Engineer: The target is a peptidase inhibitor I78 family protein from Sphingomonas: MTTVATYGLTAAAMIAALAGCATTPPPREPAGPCRVDEAVRMRYVGTRFRLPMRDEMRYATDSRIARVIRPGDITTQDFREDRLNILVDDARRVEGLRCG

The starting antibody Fv, numbered sequentially along each chain, is: VH: QVQLVQSGAEVKKPGSSVKVSCKASGGKLGGVLLSWVRQAPGQGLEWMGWINAFNRATNYAQKFQGRVIITADESSNTAYMELNSLKSEDTAVYYCAKYDFELGKGPSDSDYFGLAIWGQGTMVTVSS VL: DIVLTQTPLSLPVSLGDQASISCRSSQSYKNFFGENDIHWYLQKPGQSPKLLIYKVSNRASGVPDRFSGSGSGTDFTLKISRVEAEDLGVYFCSQDLGSFKYTFGAGTKLELK

Backbone model:
Amino acid sequence: MTTVATYGLTAAAMIAALAGCATTPPPREPAGPCRVDEAVRMRYVGTRFRLPMRDEMRYATDSRIARVIRPGDITTQDFREDRLNILVDDARRVEGLRCG
Amino acid sequence: QVQLVQSGAEVKKPGSSVKVSCKASGGKLGGVLLSWVRQAPGQGLEWMGWINAFNRATNYAQKFQGRVIITADESSNTAYMELNSLKSEDTAVYYCAKYDFELGKGPSDSDYFGLAIWGQGTMVTVSS
Amino acid sequence: DIVLTQTPLSLPVSLGDQASISCRSSQSYKNFFGENDIHWYLQKPGQSPKLLIYKVSNRASGVPDRFSGSGSGTDFTLKISRVEAEDLGVYFCSQDLGSFKYTFGAGTKLELK
């Protein structure tokens, strides 16, 4: 019997209240570059857009930022490699996903 | 690469319906956004609608809204186009065609290539 | 609705000629990114259409560099710098109207004189 293991465990076990809560790091924020693979596109194209989907798609495409674009929206014509563009149609269905 | 094989030619009477199949091989239909396009004899191409075979969402051309039903069956890896209330003007070759969704290469080159892969076509003749 | 008008409807050529086919849209349409989604297809007799040019000027895989596309606004052009026998057939322009919806021109038949 090595009190050293218990000893390390009592430090970690008194910290067990912290081990359960504090040891799970948050998911890393996506930083880019944005990448839209076919599987992600096929999951969403044609479905009704819901606000939580913006962040879902942002994470799925490794995008640092995402914007939702509706018919008639005026947006910048720049290209950003870390940005996802989520295109929706007049019926609020996802029309497409595009990096830039 | 996905290949698209369509059902054989059909002869139909006015007022009846036709159901054309489009079977995918070399890949799963669920990874395909699939359009149906028709061509009357000696005429141009006419887009009818599409299906997202993964989530089964559809979008139909206004001209065919209410007459066309596009479906997909994952278990048979097959999509279907049904056109009802047939008229002689519906005599045409019917094609299924796949969009190309090349991703992640930038806005000008990669996101869309039109209808890149086409089935062989199915002749539907509507005559009394 | 957007109508695509192709001219000419028939284009007789000799092999080696330069050919030019026009596609005019009834109204200007650009996708959200300001791009014209004009595509060109070649259909040989008894065959399915084949994608030739996408987004005005981009050649599809395996398409020879003698094919070029250009245009903006409502006026688009397909050029063949030197026509070969394998280029004969009917050329269609198409426009993606958003949400993967399409309209097509009536076609231009490229044929020998």

Analyst: Every structure and binding outcome here is a computer prediction, not a measurement.

Engineer: Heavy Phe54 rests against target Met42 and Arg43, and heavy Phe101 against target Arg41 and Met42. Rate heavy p.Phe54Arg with heavy p.Phe101Tyr: helps, hurts, or neutral?

Analyst: Neutral, in the prediction, so the starting design remains the template. Heavy Arg54 keeps only target Met42, and heavy Tyr101 only target Arg41. Light Lys55 also moves away from target Arg98, and relief of that repulsion may offset the lost packing.

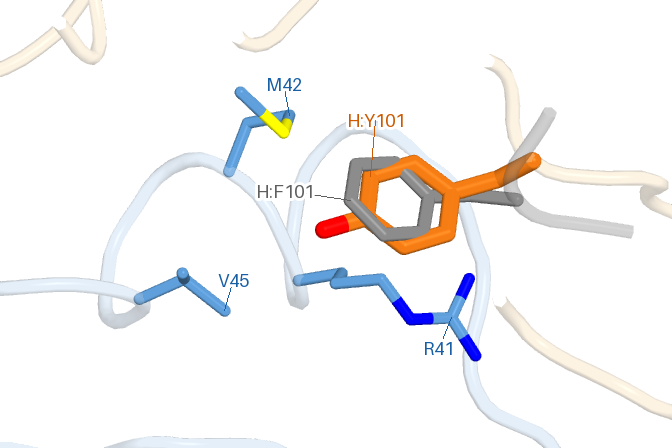
Heavy p.Phe101Tyr with target Arg41, Met42 and Val45, showing the old side chain in gray, the new in orange and the target's residues in blue. Throughout, dashed lines are the polar contacts of just the one model drawn; the discussion ignores those that don't recur across predictions.

Engineer: Heavy Asn55, in CDR-H2, hydrogen-bonds to the backbone of target Val45 and touches target Thr47. What would you expect from heavy p.Asn55Met?

Analyst: Expect weaker binding, likely, and the template stays. The mutant cannot be placed reliably on the target. Methionine lacks asparagine's amide, so losing the hydrogen bond is a plausible cause.

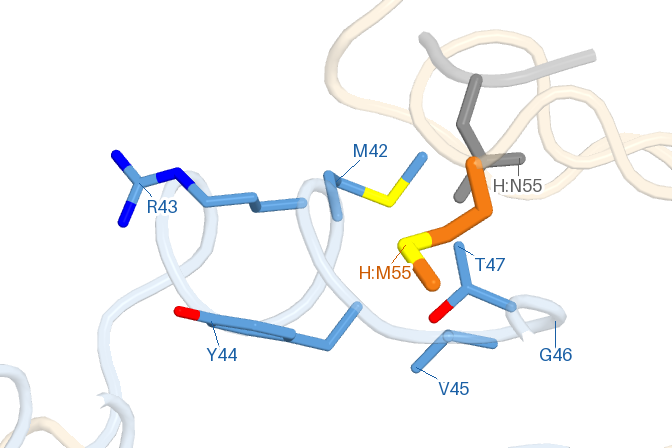
Heavy p.Asn55Met, laid onto the template's pose, with target Met42 through Thr47.

Engineer: Light Phe100, in CDR-L3, lies against target Val45. Does light p.Phe100Trp strengthen or weaken the complex?

Analyst: It is predicted to weaken it, so the mutation is dropped. No dependable binding arrangement emerges, but the larger indole ring may be too bulky for the space beside that valine.

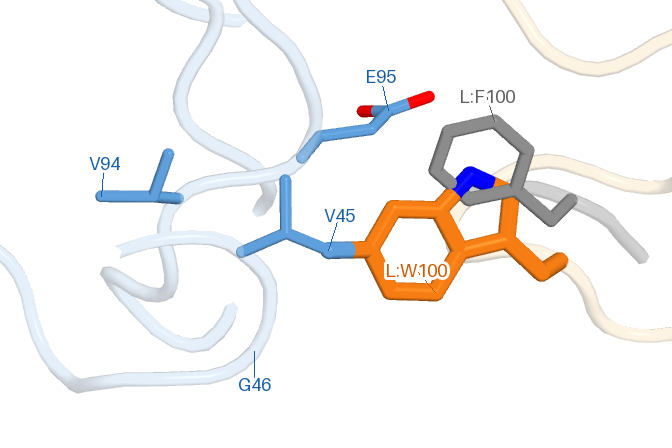
Light p.Phe100Trp with target Val45, Gly46, Val94 and Glu95.

Engineer: Heavy Asp109, in CDR-H3, has no lasting contact with the target. Is the heavy p.Asp109Ser mutant predicted to bind more strongly?

Analyst: Yes, it appears to, and it becomes the template. The backbone of heavy Ser109 hydrogen-bonds to target Arg98. Since the side chain doesn't make that bond, the small, uncharged residue probably helps by letting the loop settle differently.

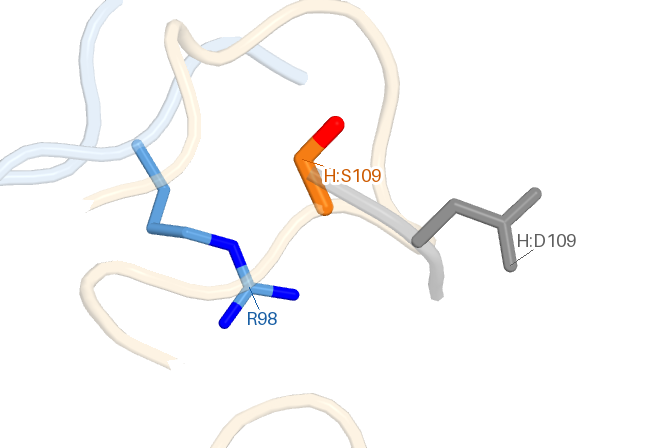
Heavy p.Asp109Ser with target Arg98, the old binder laid onto the new pose.

Engineer: Heavy Leu33 now only grazes target Met42. Light Ser99 hydrogen-bonds to target Asp89 and, through its backbone, to target Glu95. Rate heavy p.Leu33Phe with light p.Ser99Arg.

Analyst: The pair is predicted to hurt and is discarded. Heavy Phe33 packs against target Met42 and Val45, but heavy Asn52 loses its packing on that methionine. Light Arg99 keeps the backbone bond and lies against both acidic residues, without the hydrogen bond to target Asp89. Either larger side chain could be disturbing the fit.

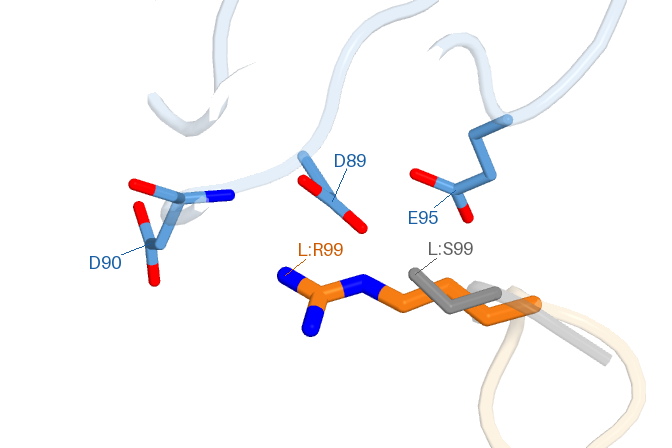
Light p.Ser99Arg with target Asp89, Asp90 and Glu95.

Engineer: Heavy Gly104 brushes target Val36, and light Phe33 sits against target Asn85 and Arg98. What would you expect from heavy p.Gly104Glu with light p.Phe33Asp?

Analyst: Expect much weaker binding, so the template is unchanged. The prediction finds no trustworthy placement. Aspartate removes a ring that lay across the target's strands, while glutamate may restrict a loop that needs glycine's flexibility. Their effects can't be separated.

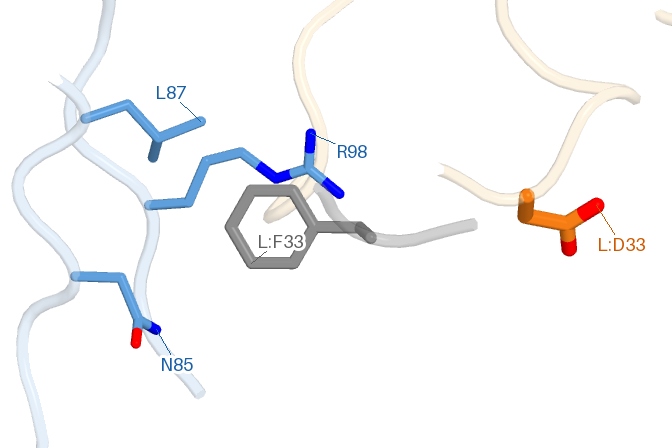
Light p.Phe33Asp, laid onto the template's pose, with target Asn85, Leu87 and Arg98.

Engineer: Heavy Ser108 makes no steady contact, and light Phe100 still lies against target Val45. Does heavy p.Ser108Arg with light p.Phe100Leu strengthen or weaken the complex?

Analyst: It strengthens the modelled complex, and both mutations enter the template. Heavy Arg108 just reaches target Gln77 and Arg98, and light Leu100 only skims target Val45. Such faint contacts explain little, though light Lys55 moves away from target Arg98, possibly easing repulsion. A preference for less bulk at light position 100 would fit the tryptophan result, but leucine isn't tried alone.

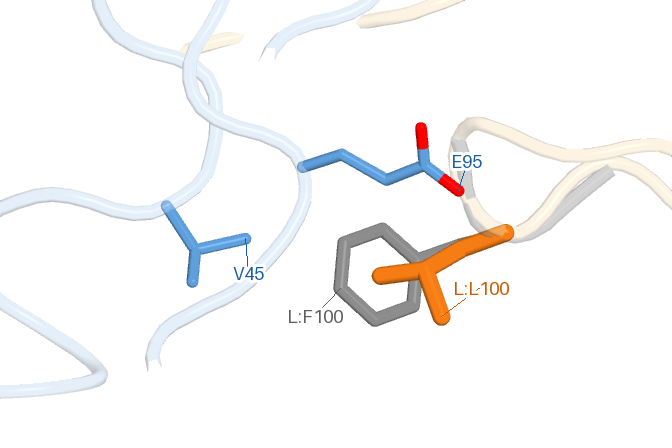
Light p.Phe100Leu with target Val45 and Glu95.

Engineer: Heavy Glu102 is at the fringe of target Arg41, and light Tyr29 has no regular target contact. Is a mutant with heavy p.Glu102Asp and light p.Tyr29Leu predicted to bind more strongly?

Analyst: No, it appears comparable, and neither is kept. Neither new residue engages the target. Light Phe32 trades target Leu87 for Arg67, light Phe33 gains target Asn85, and light Ser99 loses its hydrogen bond to target Asp89. These shifts may roughly cancel.

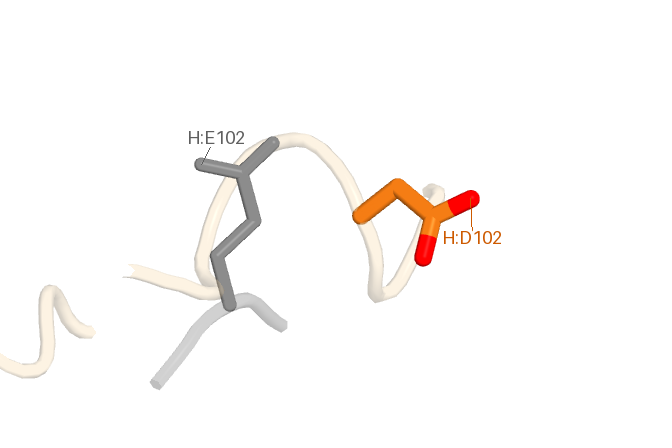
Heavy p.Glu102Asp, the old binder laid onto the new pose, with no target residue close enough to draw.

Engineer: In CDR-H1, heavy Gly30 stays clear of the target, and heavy Gly31 lightly touches target Glu38 and Met42. Rate heavy p.Gly30Ala with heavy p.Gly31Val.

Analyst: Neutral, as computed, so the template stands. Heavy Ala30 and Val31 reach no more of the target than the glycines do, although heavy Tyr112 gains packing against target Arg41. These positions seem peripheral enough to tolerate small side chains.

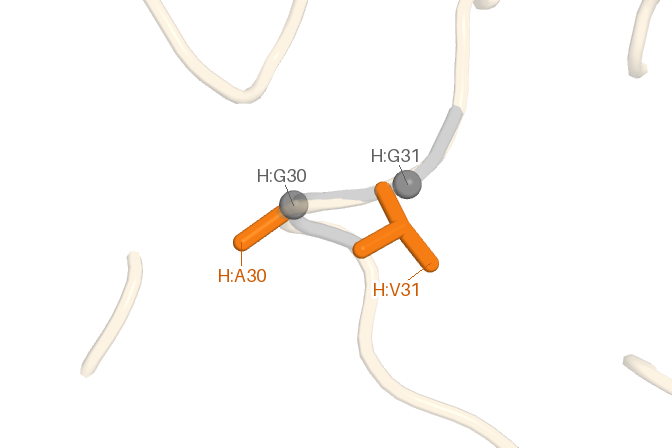
Heavy p.Gly31Val and p.Gly30Ala, with no target residue close enough to draw.

Engineer: Heavy Ser110 makes glancing contact with target Arg98, as light Gly98 does with target Glu95. What would you expect from heavy p.Ser110Tyr with light p.Gly98Asp?

Analyst: Expect weaker binding, likely, and both are left behind. Heavy Tyr110 meets target Val36, and light Asp98 forms a salt bridge with target Arg98, but the antibody shifts position. Despite other gains, including at target Val45 and Glu38, heavy Phe101 leaves target Arg41 and Met42, and light Phe32 leaves target Leu87. The new contacts apparently don't repay that lost packing.

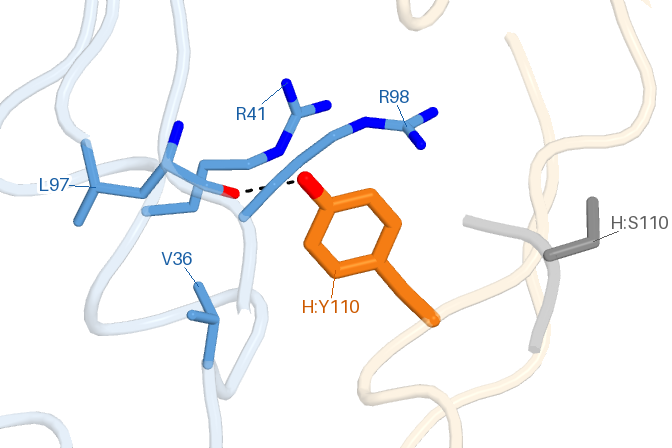
Heavy p.Ser110Tyr with target Val36, Arg41, Leu97 and Arg98, the old binder laid onto the new pose.

Engineer: Heavy Leu103 rests on target Asp37, and heavy Tyr112 hydrogen-bonds to the backbone of target Glu95. Does heavy p.Leu103Asp with heavy p.Tyr112His strengthen or weaken the complex?

Analyst: It is predicted to strengthen it, and this mutant becomes the template. Heavy Asp103 forms a salt bridge with target Arg41 while lying against target Asp37 and the like-charged Glu38. Heavy His112 makes no steady contact, and heavy Phe101 loses target Met42. Meanwhile, heavy Gly104 gains a backbone-to-backbone hydrogen bond with target Val36, which heavy Ser110 now touches too. The salt bridge may anchor the loop, though neither mutation is tried alone.

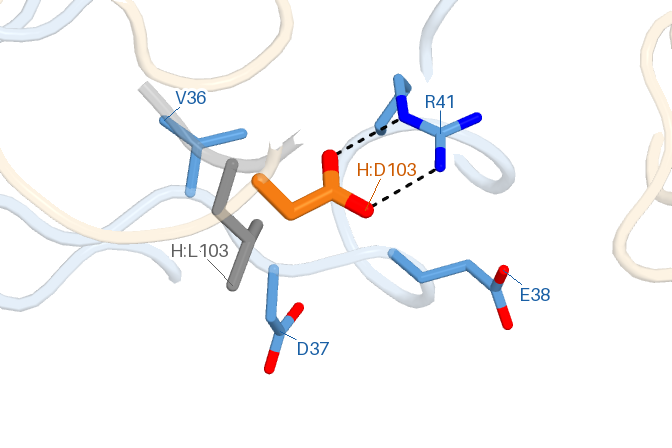
Heavy p.Leu103Asp with target Val36, Asp37, Glu38 and Arg41.

Engineer: Besides touching target Val36, heavy Ser110 makes a backbone hydrogen bond to target Arg98. Light Ser99 hydrogen-bonds to target Asp89 and Glu95. Is a mutant with heavy p.Ser110Pro and light p.Ser99Glu predicted to bind more strongly?

Analyst: No, it appears to bind more weakly, and the template holds. Heavy Pro110 loses both interactions and only brushes target Arg98. Light Glu99 keeps the backbone bond to target Glu95 but replaces the hydrogen bond to target Asp89 with a close approach of negative charges. Proline's constrained backbone, that repulsion, or both could outweigh the contacts gained elsewhere.

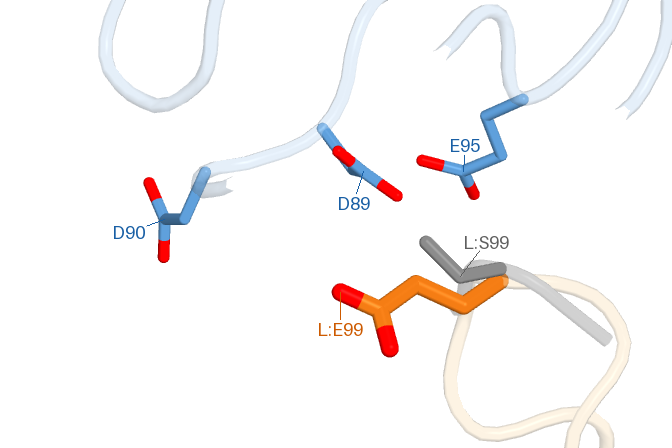
Light p.Ser99Glu with target Asp89, Asp90 and Glu95.

Engineer: Heavy Gly31 still grazes target Glu38 and Met42, and heavy Pro107 sits against target Phe79. Rate heavy p.Gly31Leu with heavy p.Pro107Gly.

Analyst: The prediction is neutral, so neither carries forward. Heavy Leu31 packs against target Glu38 and Ala39. Heavy Gly107 largely lets go of target Phe79, but heavy Arg108 takes up contact with that ring. With other contacts reshuffled too, gains and losses seem to balance.

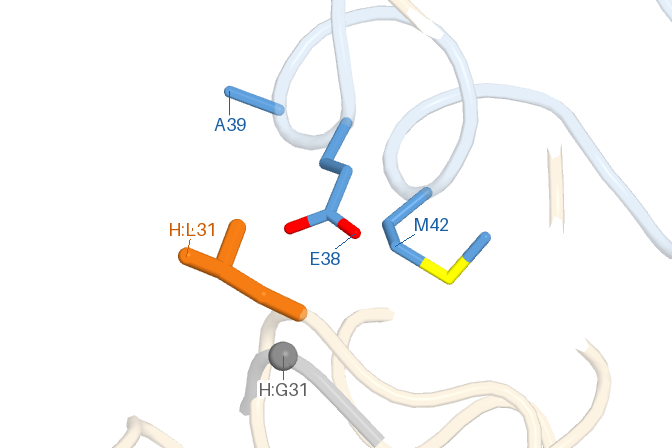
Heavy p.Gly31Leu with target Glu38, Ala39 and Met42.

Engineer: Neither heavy His112 nor light Lys30 touches the target consistently. What would you expect from heavy p.His112Phe with light p.Lys30Leu?

Analyst: Expect weaker binding, likely, so both are dropped. Light Leu30 remains out of contact. Heavy Phe112 lies against target Arg41, and heavy Asp103 loses its salt bridge to that arginine. The ring may interfere with the charge pairing, though an indirect effect of the light mutation is possible.

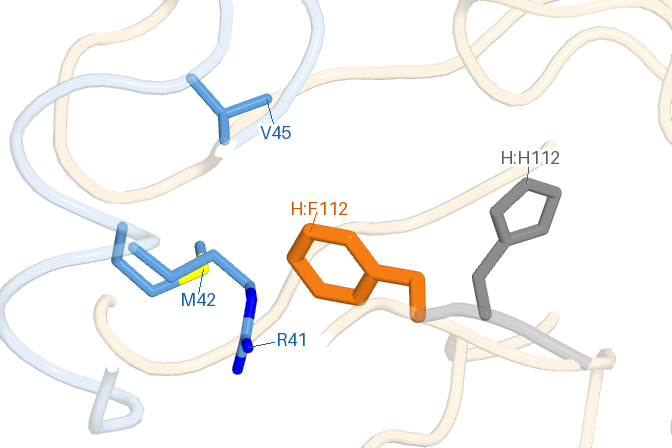
Heavy p.His112Phe with target Arg41, Met42 and Val45.

Engineer: Which design comes out best overall?

Analyst: The template carrying heavy p.Leu103Asp, p.Ser108Arg, p.Asp109Ser and p.Tyr112His, plus light p.Phe100Leu. It is predicted to bind far better than the starting design, with moderate confidence in the modelled interface.

Its sequence is: VH: QVQLVQSGAEVKKPGSSVKVSCKASGGKLGGVLLSWVRQAPGQGLEWMGWINAFNRATNYAQKFQGRVIITADESSNTAYMELNSLKSEDTAVYYCAKYDFEDGKGPRSSDHFGLAIWGQGTMVTVSS VL: DIVLTQTPLSLPVSLGDQASISCRSSQSYKNFFGENDIHWYLQKPGQSPKLLIYKVSNRASGVPDRFSGSGSGTDFTLKISRVEAEDLGVYFCSQDLGSLKYTFGAGTKLELK

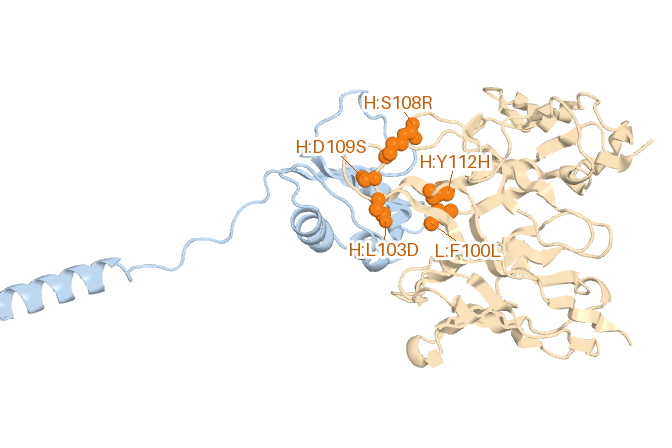
The whole final complex, with the target in pale blue, the binder in pale orange and side chains that differ from the start as orange spheres.

Engineer: What does this target want from a binder?

Analyst: The predictions favor an amide at heavy position 55, which joins heavy Asn52 in hydrogen-bonding to the target backbone around Met42 and Val45. They also favor a small, uncharged residue at heavy position 109. Both lessons rest on single mutations.

The rest comes largely from paired mutations and modelled contacts, so it is less certain. Target Arg41 seems to suit an acidic partner at heavy position 103, while heavy Gly104 and Ser110 make backbone bonds to target Val36 and Arg98. Light Phe32 and Phe33 supply aromatic packing on the target's strands around Leu87 and Arg98, and light Ser99 offers a small hydroxyl to target Asp89.

The predictions disfavor methionine at heavy position 55 and tryptophan at light position 100, where leucine is accommodated. More tentatively, avoid long charged residues at light position 99, tyrosine or proline at heavy position 110, phenylalanine at heavy position 112, and acids placed together at heavy position 104 and light position 33.